# Designing a minibinder against a phage portal protein

The target is a phage portal protein from Bacillota, or possibly one domain of it: MSLQAFLNKDKRDRKNQIVEFVVSEDFKNSDGDIEPFKIKPIGFGQFSAIREQNSMTEIKNKQMIKKTNEGATTLALCAKCVVYPDLKNAELQDFYEVMSETELLDAMLTIEEITNLSNKIMEISGLNQDMNELKEEAKN

The starting binder has 65 residues: SKLEKDIEKAKKQYDKLKELLEKKKEKIIKEHPGDKEKLAMFEALMEWNLKNFSTELATEVKKKN

Here is the predicted structure of the unmutated complex.
């Protein structure tokens, strides 16, 4: 009996695989081609921690109700998983006149673009499937 | 009127997305029975996406009119 069956390099590498995703057609490189974002997957435990960090407990009608700030959660998720552009880059933050990764995303992207980005991150993380595709299907 | 037709189309698109998401929720319940955390997470994602889809559709109607 050994743990060798659980030493799966391919599964480990897939969990860390960087994926390209076109978030906005507004960002073009010097050749005039659209510059995609590069994103990485997030584990369920890390996602759950982000949600908890953006939740508060309220007392309403003598009941404790947990409320999650979904907007703040979405921005934090995106900031955690975007590897390109580097959201910590000082020149980029100075250009948009912000001082944090989540402020930068909010300045660079529309709410629709941020939502599509978060949906893609959730998809590649195996935490949700086909949300952006379902939205396109509903429009057709 | 064009405005009324665009509003009706937007309502149908919203209802369609909601239907598709309800089907995915049913699949989660069937495939992961008793996993309350997974279900609660999907319900939150469903609510977030429906809210923003509604806003997106309203903006598109305004642009067309």
């Amino acid at each position: 009996m050994s743990l060798q069956a659980f030493l799966n390099k391919d599964k480990r590498d897939r969990k860390n695989q960087i994926v390209e995703f076109v978030v906005s057609e507004d960002f073009k490189n010097s050749d005039g081609d659209i510059e995609p974002f590069k994103i990485k997957p997030i584990g369920f435990g890390q996602f759950s921690a982000i949600r908890e960090q953006n939740s508060m407990t309220e007392i309403k009608n003598k009941q404790m109700i947990k409320k999650t700030n979904e907007g703040a959660t979405t921005l934090a998720l995106c900031a955690k998983c975007v590897v390109y552009p580097d959201l910590k880059n000082a020149e980029l933050q100075d250009f948009y006149e912000v001082m944090s990764e989540t402020e930068l995303l909010d300045a660079m992207l529309t709410i629709e673009e941020i939502t599509n980005l978060s949906n893609k991150i959730m998809e590649i993380s195996g935490l949700n499937q086909d949300m952006n595709e379902l939205k396109e299907e509903a429009k057709n | 009127s064009k405005l009324e037709k665009d509003i009706e189309k937007a309502k149908k698109q919203y209802d369609k997305l909601k239907e598709l998401l309800e089907k995915k929720k049913e699949k989660i319940i069937k495939e992961h029975p008793g996993d309350k955390e997974k279900l609660a997470m999907f319900e939150a994602l469903m609510e977030w996406n429906l809210k923003n889809f509604s806003t997106e559709l309203a903006t598109e109607v305004k642009k067309k009119n």

The site is mostly helical. Binder helix 1 lies along the target's C-terminal stretch, from M131 to K139. Helix 2 also meets that stretch and extends over target F44, F47, E70, T74 and residues between I111 and N128.

Every effect on binding is a computed judgement of a modelled interface, so neither structures nor outcomes are measured. Each variant is made from, and compared with, the best design so far, called the current lead. All mutations are in the binder.

## L17E + E60R

Does L17E + E60R bind less or more avidly than the current lead? Far less avidly, by prediction.

In the starting design, L17 rests against target L134 and K135, and E60 forms a salt bridge with target K139. The variant cannot be placed reliably on the target. A carboxylate in a greasy contact is a plausible cause, but the two mutations are not tested apart.

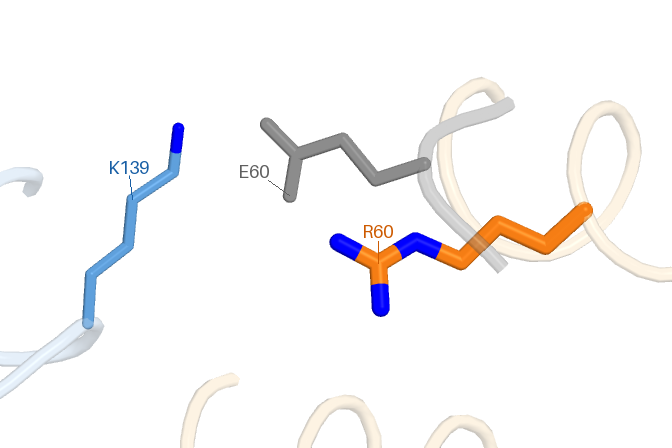
E60R near target K139, with the variant laid onto the earlier pose; close-ups show the old side chain gray, the new one orange and target residues blue. Dashes in these pictures mark polar contacts in a single prediction; the text counts only contacts that most of the models share.

## N52G

Will N52G let the binder engage the target more strongly? No, the prediction is weaker binding.

N52, on helix 2, leans on target I111, while glycine makes no lasting contact. Losing the side chain probably costs packing, and glycine's flexibility may also loosen the helix.

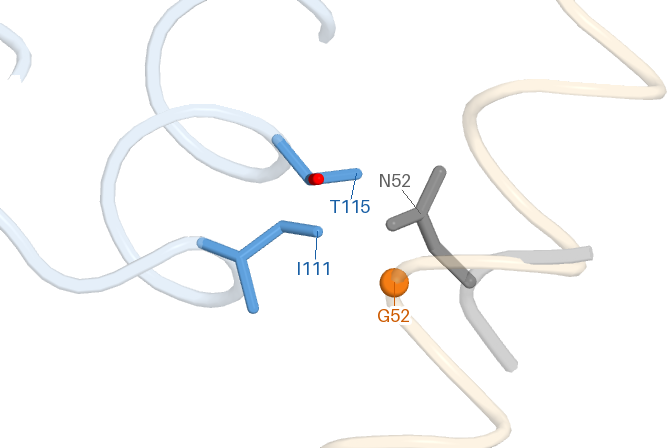
N52G with target I111 and T115.

## Q13A

How does Q13A fare against the target? It is predicted to fare worse.

Q13, on helix 1, lies against target A138 and K139 and hydrogen-bonds to the K139 backbone. Alanine only grazes them, which suggests that this position needs both reach and a polar tip.

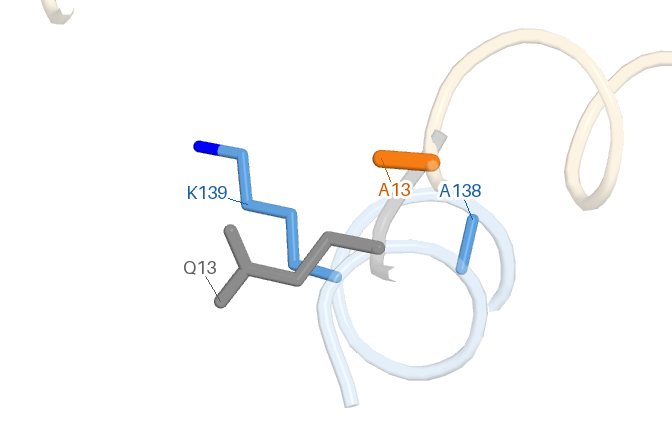
Q13A with target A138 and K139.

## M41D + L57D

Is M41D + L57D a less or more avid binder? Far less avid, as computed.

M41 nestles against target F44 and F47, whereas L57 just brushes target K139. With two aspartates in helix 2, no dependable pose emerges. A short, charged side chain is a poor partner for phenylalanines, though L57D may share the blame.

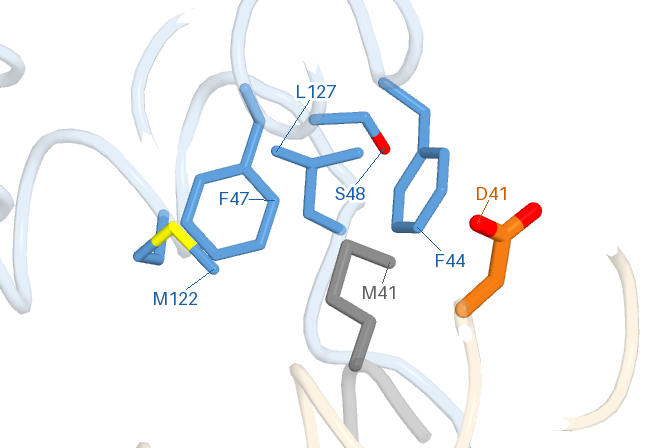
M41D with target F44, F47, S48, M122 and L127.

## E60T

Will E60T strengthen the binder's hold? No, the modelled hold is about as strong.

Threonine gives up the salt bridge to target K139 and forms no stable contact in its place. Binder K24 also leaves target L134. The bridge seems dispensable, as charge pairs exposed to water often are.

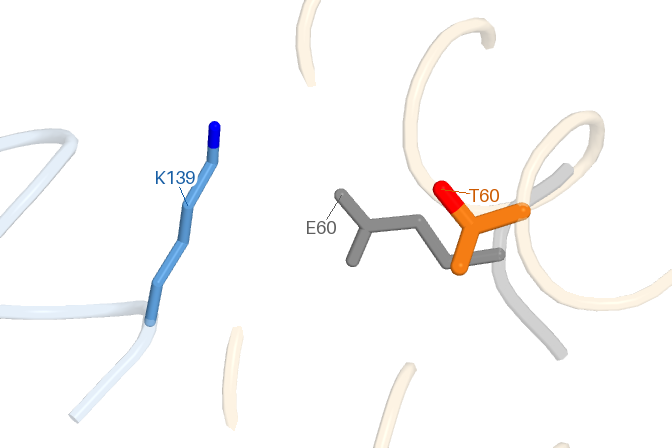
E60T with target K139.

## L17M

How does L17M compare with the current lead? It is expected to fare worse.

Methionine keeps leucine's contacts with target L134 and K135 and adds A138, while binder E56 gains a salt bridge to target K135. These gains do not explain the decline, although methionine's flexible chain may cost more to hold still.

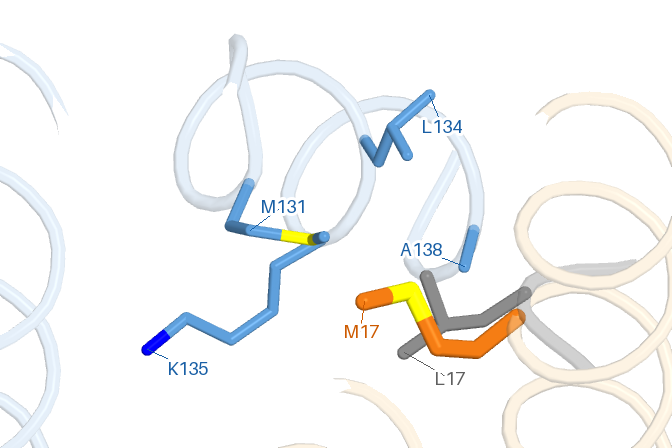
L17M with target M131, L134, K135 and A138.

## L17I + E56R

Does L17I + E56R bind less or more avidly? The prediction is far less avidly.

The variant has no trustworthy pose. E56 sits near target E112 and pairs with target K139, so arginine would relieve one repulsion but create another. Isoleucine, branched close to the backbone, may also fit target L134 and K135 differently from leucine. Either mutation could be responsible.

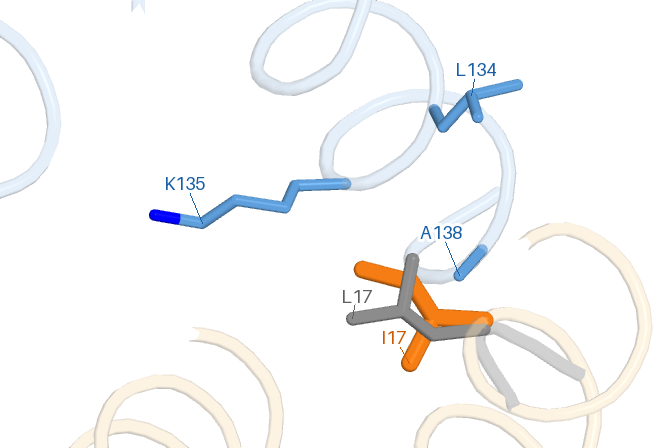
L17I with target L134, K135 and A138, the variant laid onto the earlier pose.

## L17F + E60R

Will L17F + E60R let the binder engage more strongly? Yes, it is predicted to, and the variant becomes the current lead.

F17 covers target L134 and K135 and extends to A138. R60 drops the bridge to target K139, while binder E56 gains one to K135. Binder K24 loses target L134, and binder F53 loses A138.

Methionine reaches the same three residues without benefit, so any advantage of phenylalanine may lie in its rigid, flat shape, though it is not tested alone. Since R60 is tolerated here, L17E looks the likelier problem in L17E + E60R.

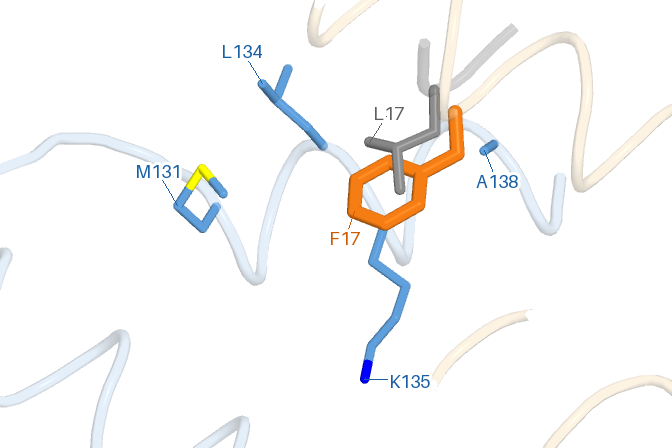
L17F with target M131, L134, K135 and A138.

## W48H + F53Y

How does W48H + F53Y fare? Far worse, according to the prediction.

W48 spreads over target E70, G71, T74 and I111 and hydrogen-bonds to T115. Histidine bonds to target E70 and touches T73, T74 and M122, but loses I111 and T115. Y53 keeps only K135 of F53's two target partners, K135 and K139. Binder K24 regains target L134, but Q13 loses target A138 and E56 its bridge to K139.

A smaller ring probably fills tryptophan's place poorly, although tyrosine's added hydroxyl could also be disruptive.

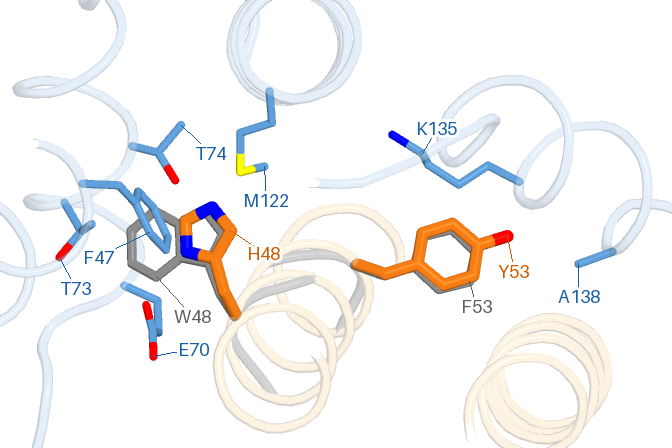
W48H + F53Y with target F47, E70, T73, T74, M122, K135 and A138, the old binder laid onto the new pose.

## K12E

Does K12E make binding less or more avid? Predicted binding is about equally avid.

Neither lysine nor glutamate at this helix 1 position keeps contact with the target, which probably explains why reversing the charge matters so little. The current lead retains K12.

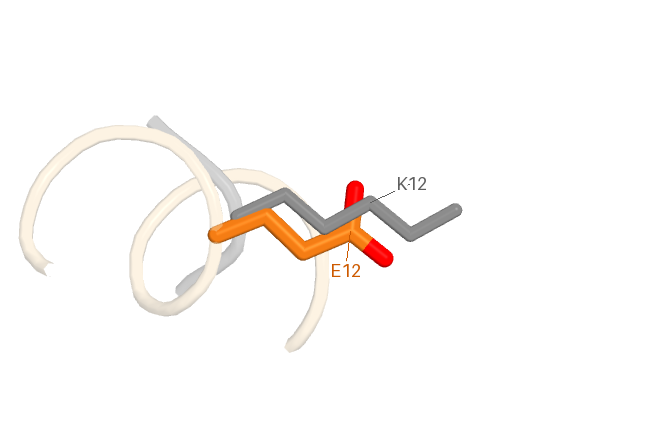
K12E, with no target residue close enough to be drawn.

## K16Y + E37Y

Will K16Y + E37Y tighten the interaction? No, it is computed to weaken it.

Y16 preserves lysine's contact with target A138 and adds a hydrogen bond to E137. E37 only skims target F44 and S48, whereas Y37 settles against F44. Binder L45 gains target M122, but binder W48 loses target I111. The local gains leave the outcome unexplained, though they may come at the expense of W48's fit.

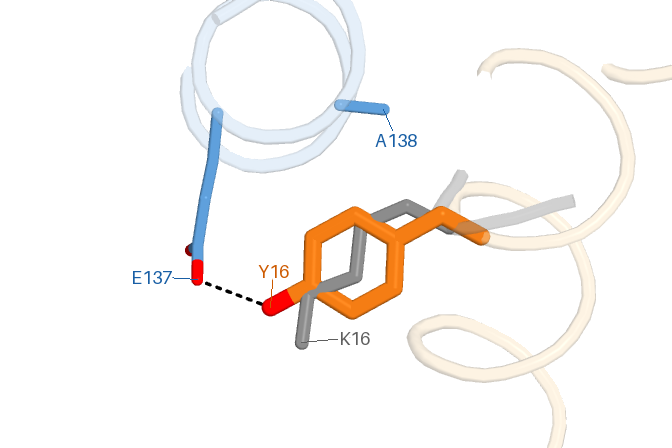
K16Y with target E137 and A138.

## K18Y

How does K18Y fare against the target? It is predicted to fare far better, and takes over as the current lead.

Neither K18 nor Y18 holds any contact with the target, yet the pose shifts. Binder K24 trades a hydrogen bond to the target Q129 backbone for packing and a salt bridge with D130, and binder A44 meets target R51. Binder F17 lets go of target A138, and M41 of target F47.

The effect appears indirect. Tyrosine may alter how the binder's helices sit together, but the contacts do not establish this.

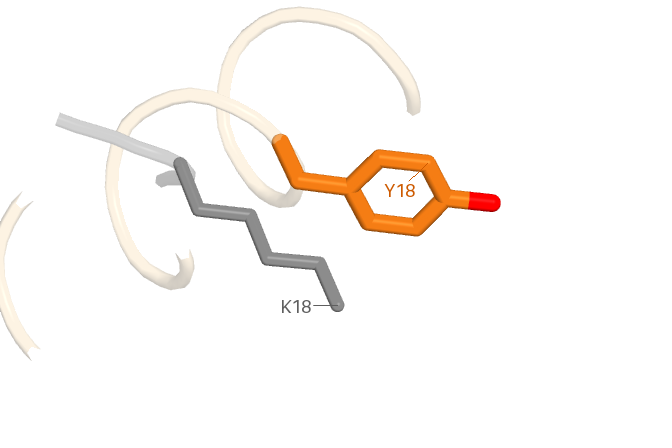
K18Y, with no target residue close enough to be drawn.

## F17W + A44P

Does F17W + A44P bind less or more avidly? Far less avidly, as modelled.

W17 adds target A138 to phenylalanine's L134 and K135, and P44 touches target R51 as alanine does. However, binder Q13 loses its packing against target A138 and K139, E56 loses a hydrogen bond to target N119, and R60 nears the like-charged target K139. Proline may distort helix 2, or the larger ring may lift helix 1; this variant cannot distinguish the two.

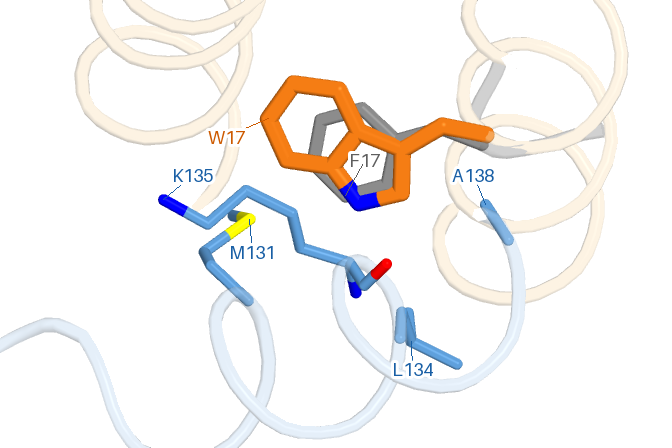
F17W with target M131, L134, K135 and A138.

## N52Q + T59I

Will N52Q + T59I give stronger engagement? Yes, stronger engagement is predicted, making this the current lead.

By now, N52 hydrogen-bonds to target S118, N119 and K135, and the longer glutamine keeps the first two bonds. T59 rests on target E112, and isoleucine adds I111. Binder A44 gains target F44 and F53 regains target A138, while L45 loses target F44 and K63 stops packing against target E112.

Extra nonpolar contact with target I111 is a reasonable explanation, but neither mutation can be credited alone.

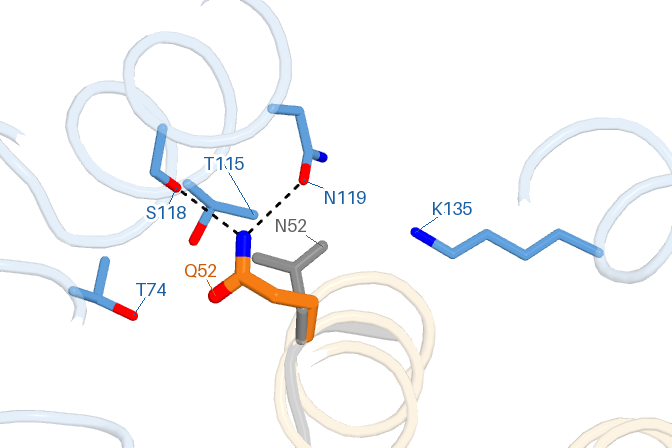
N52Q with target T74, T115, S118, N119 and K135.

## L21H

How does L21H compare with the current lead? It is expected to fare worse.

L21, on helix 1, lies against target M131. Histidine loses that contact and only brushes target L134. The methionine probably prefers a nonpolar neighbor to a polar ring.

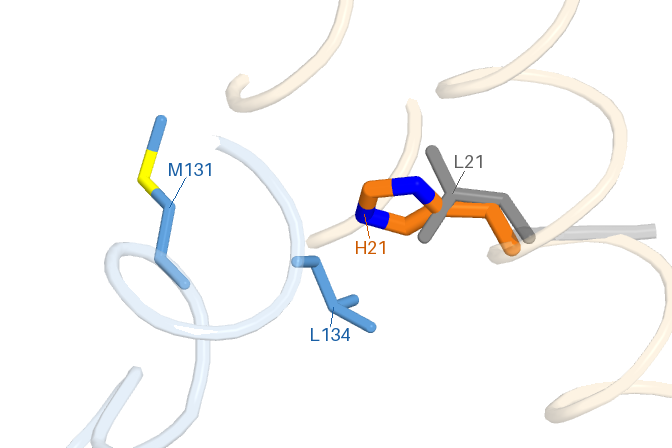
L21H with target M131 and L134.

## F17L + A44W

Is F17L + A44W less or more avid? It is predicted to be far less avid.

Leucine touches target L134 and K135, as F17 does. A44 sits against target F44 and R51, whereas tryptophan reaches target F47, R51, T68 and T73. Binder M41 gains target F47, but L45 and W48 both lose it, and binder E47 loses its salt bridge to target R51. The bulky ring seems to displace its neighbors, though removing F17 may also contribute.

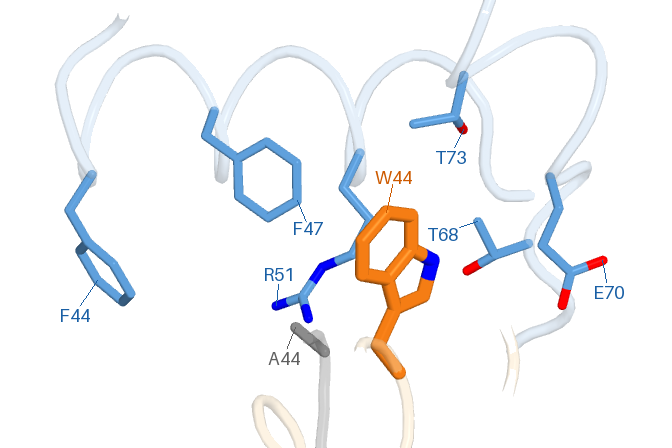
A44W with target F44, F47, R51, T68, E70 and T73.

## The final design

The best design carries L17F + K18Y + N52Q + T59I + E60R: SKLEKDIEKAKKQYDKFYELLEKKKEKIIKEHPGDKEKLAMFEALMEWNLKQFSTELAIRVKKKN

Its modelled interface is confident, and it is predicted to bind far better than the starting design.

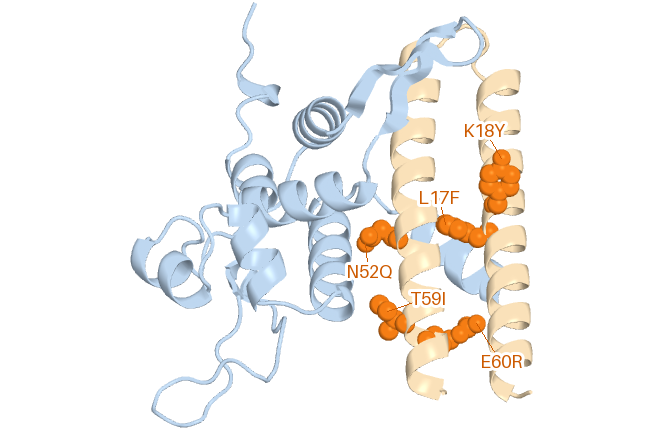
The whole final complex, target pale blue and binder pale orange, with side chains that differ from the start as orange spheres.

## What this target wants

On helix 1, the predictions favor nonpolar side chains against the target's C-terminal stretch: F17 on L134 and K135, and L21 on M131. Binder Q13 supplies a long polar side chain for the target K139 backbone, and K24 pairs with target D130. They also favor Y18, despite its lack of direct contact.

On helix 2, the favored design sets M41 and a small A44 against target F44, and the large W48 against target F47, E70 and M122. Its Q52 amide bonds to target S118 and N119, F53 and an acidic E56 meet target K135, and I59 covers target I111. Much of this evidence comes from paired mutations, so individual preferences are less certain. Binder positions 12 and 60 appear tolerant.

The predictions disfavor trimming binder positions 13 or 52, methionine at 17 and histidine at 21. Paired results also caution against acids at 17 or 41, proline or tryptophan at 44, histidine at 48 and arginine at 56. Added contacts alone do not ensure better predicted binding, so a new side chain is best judged together with what its neighbors lose.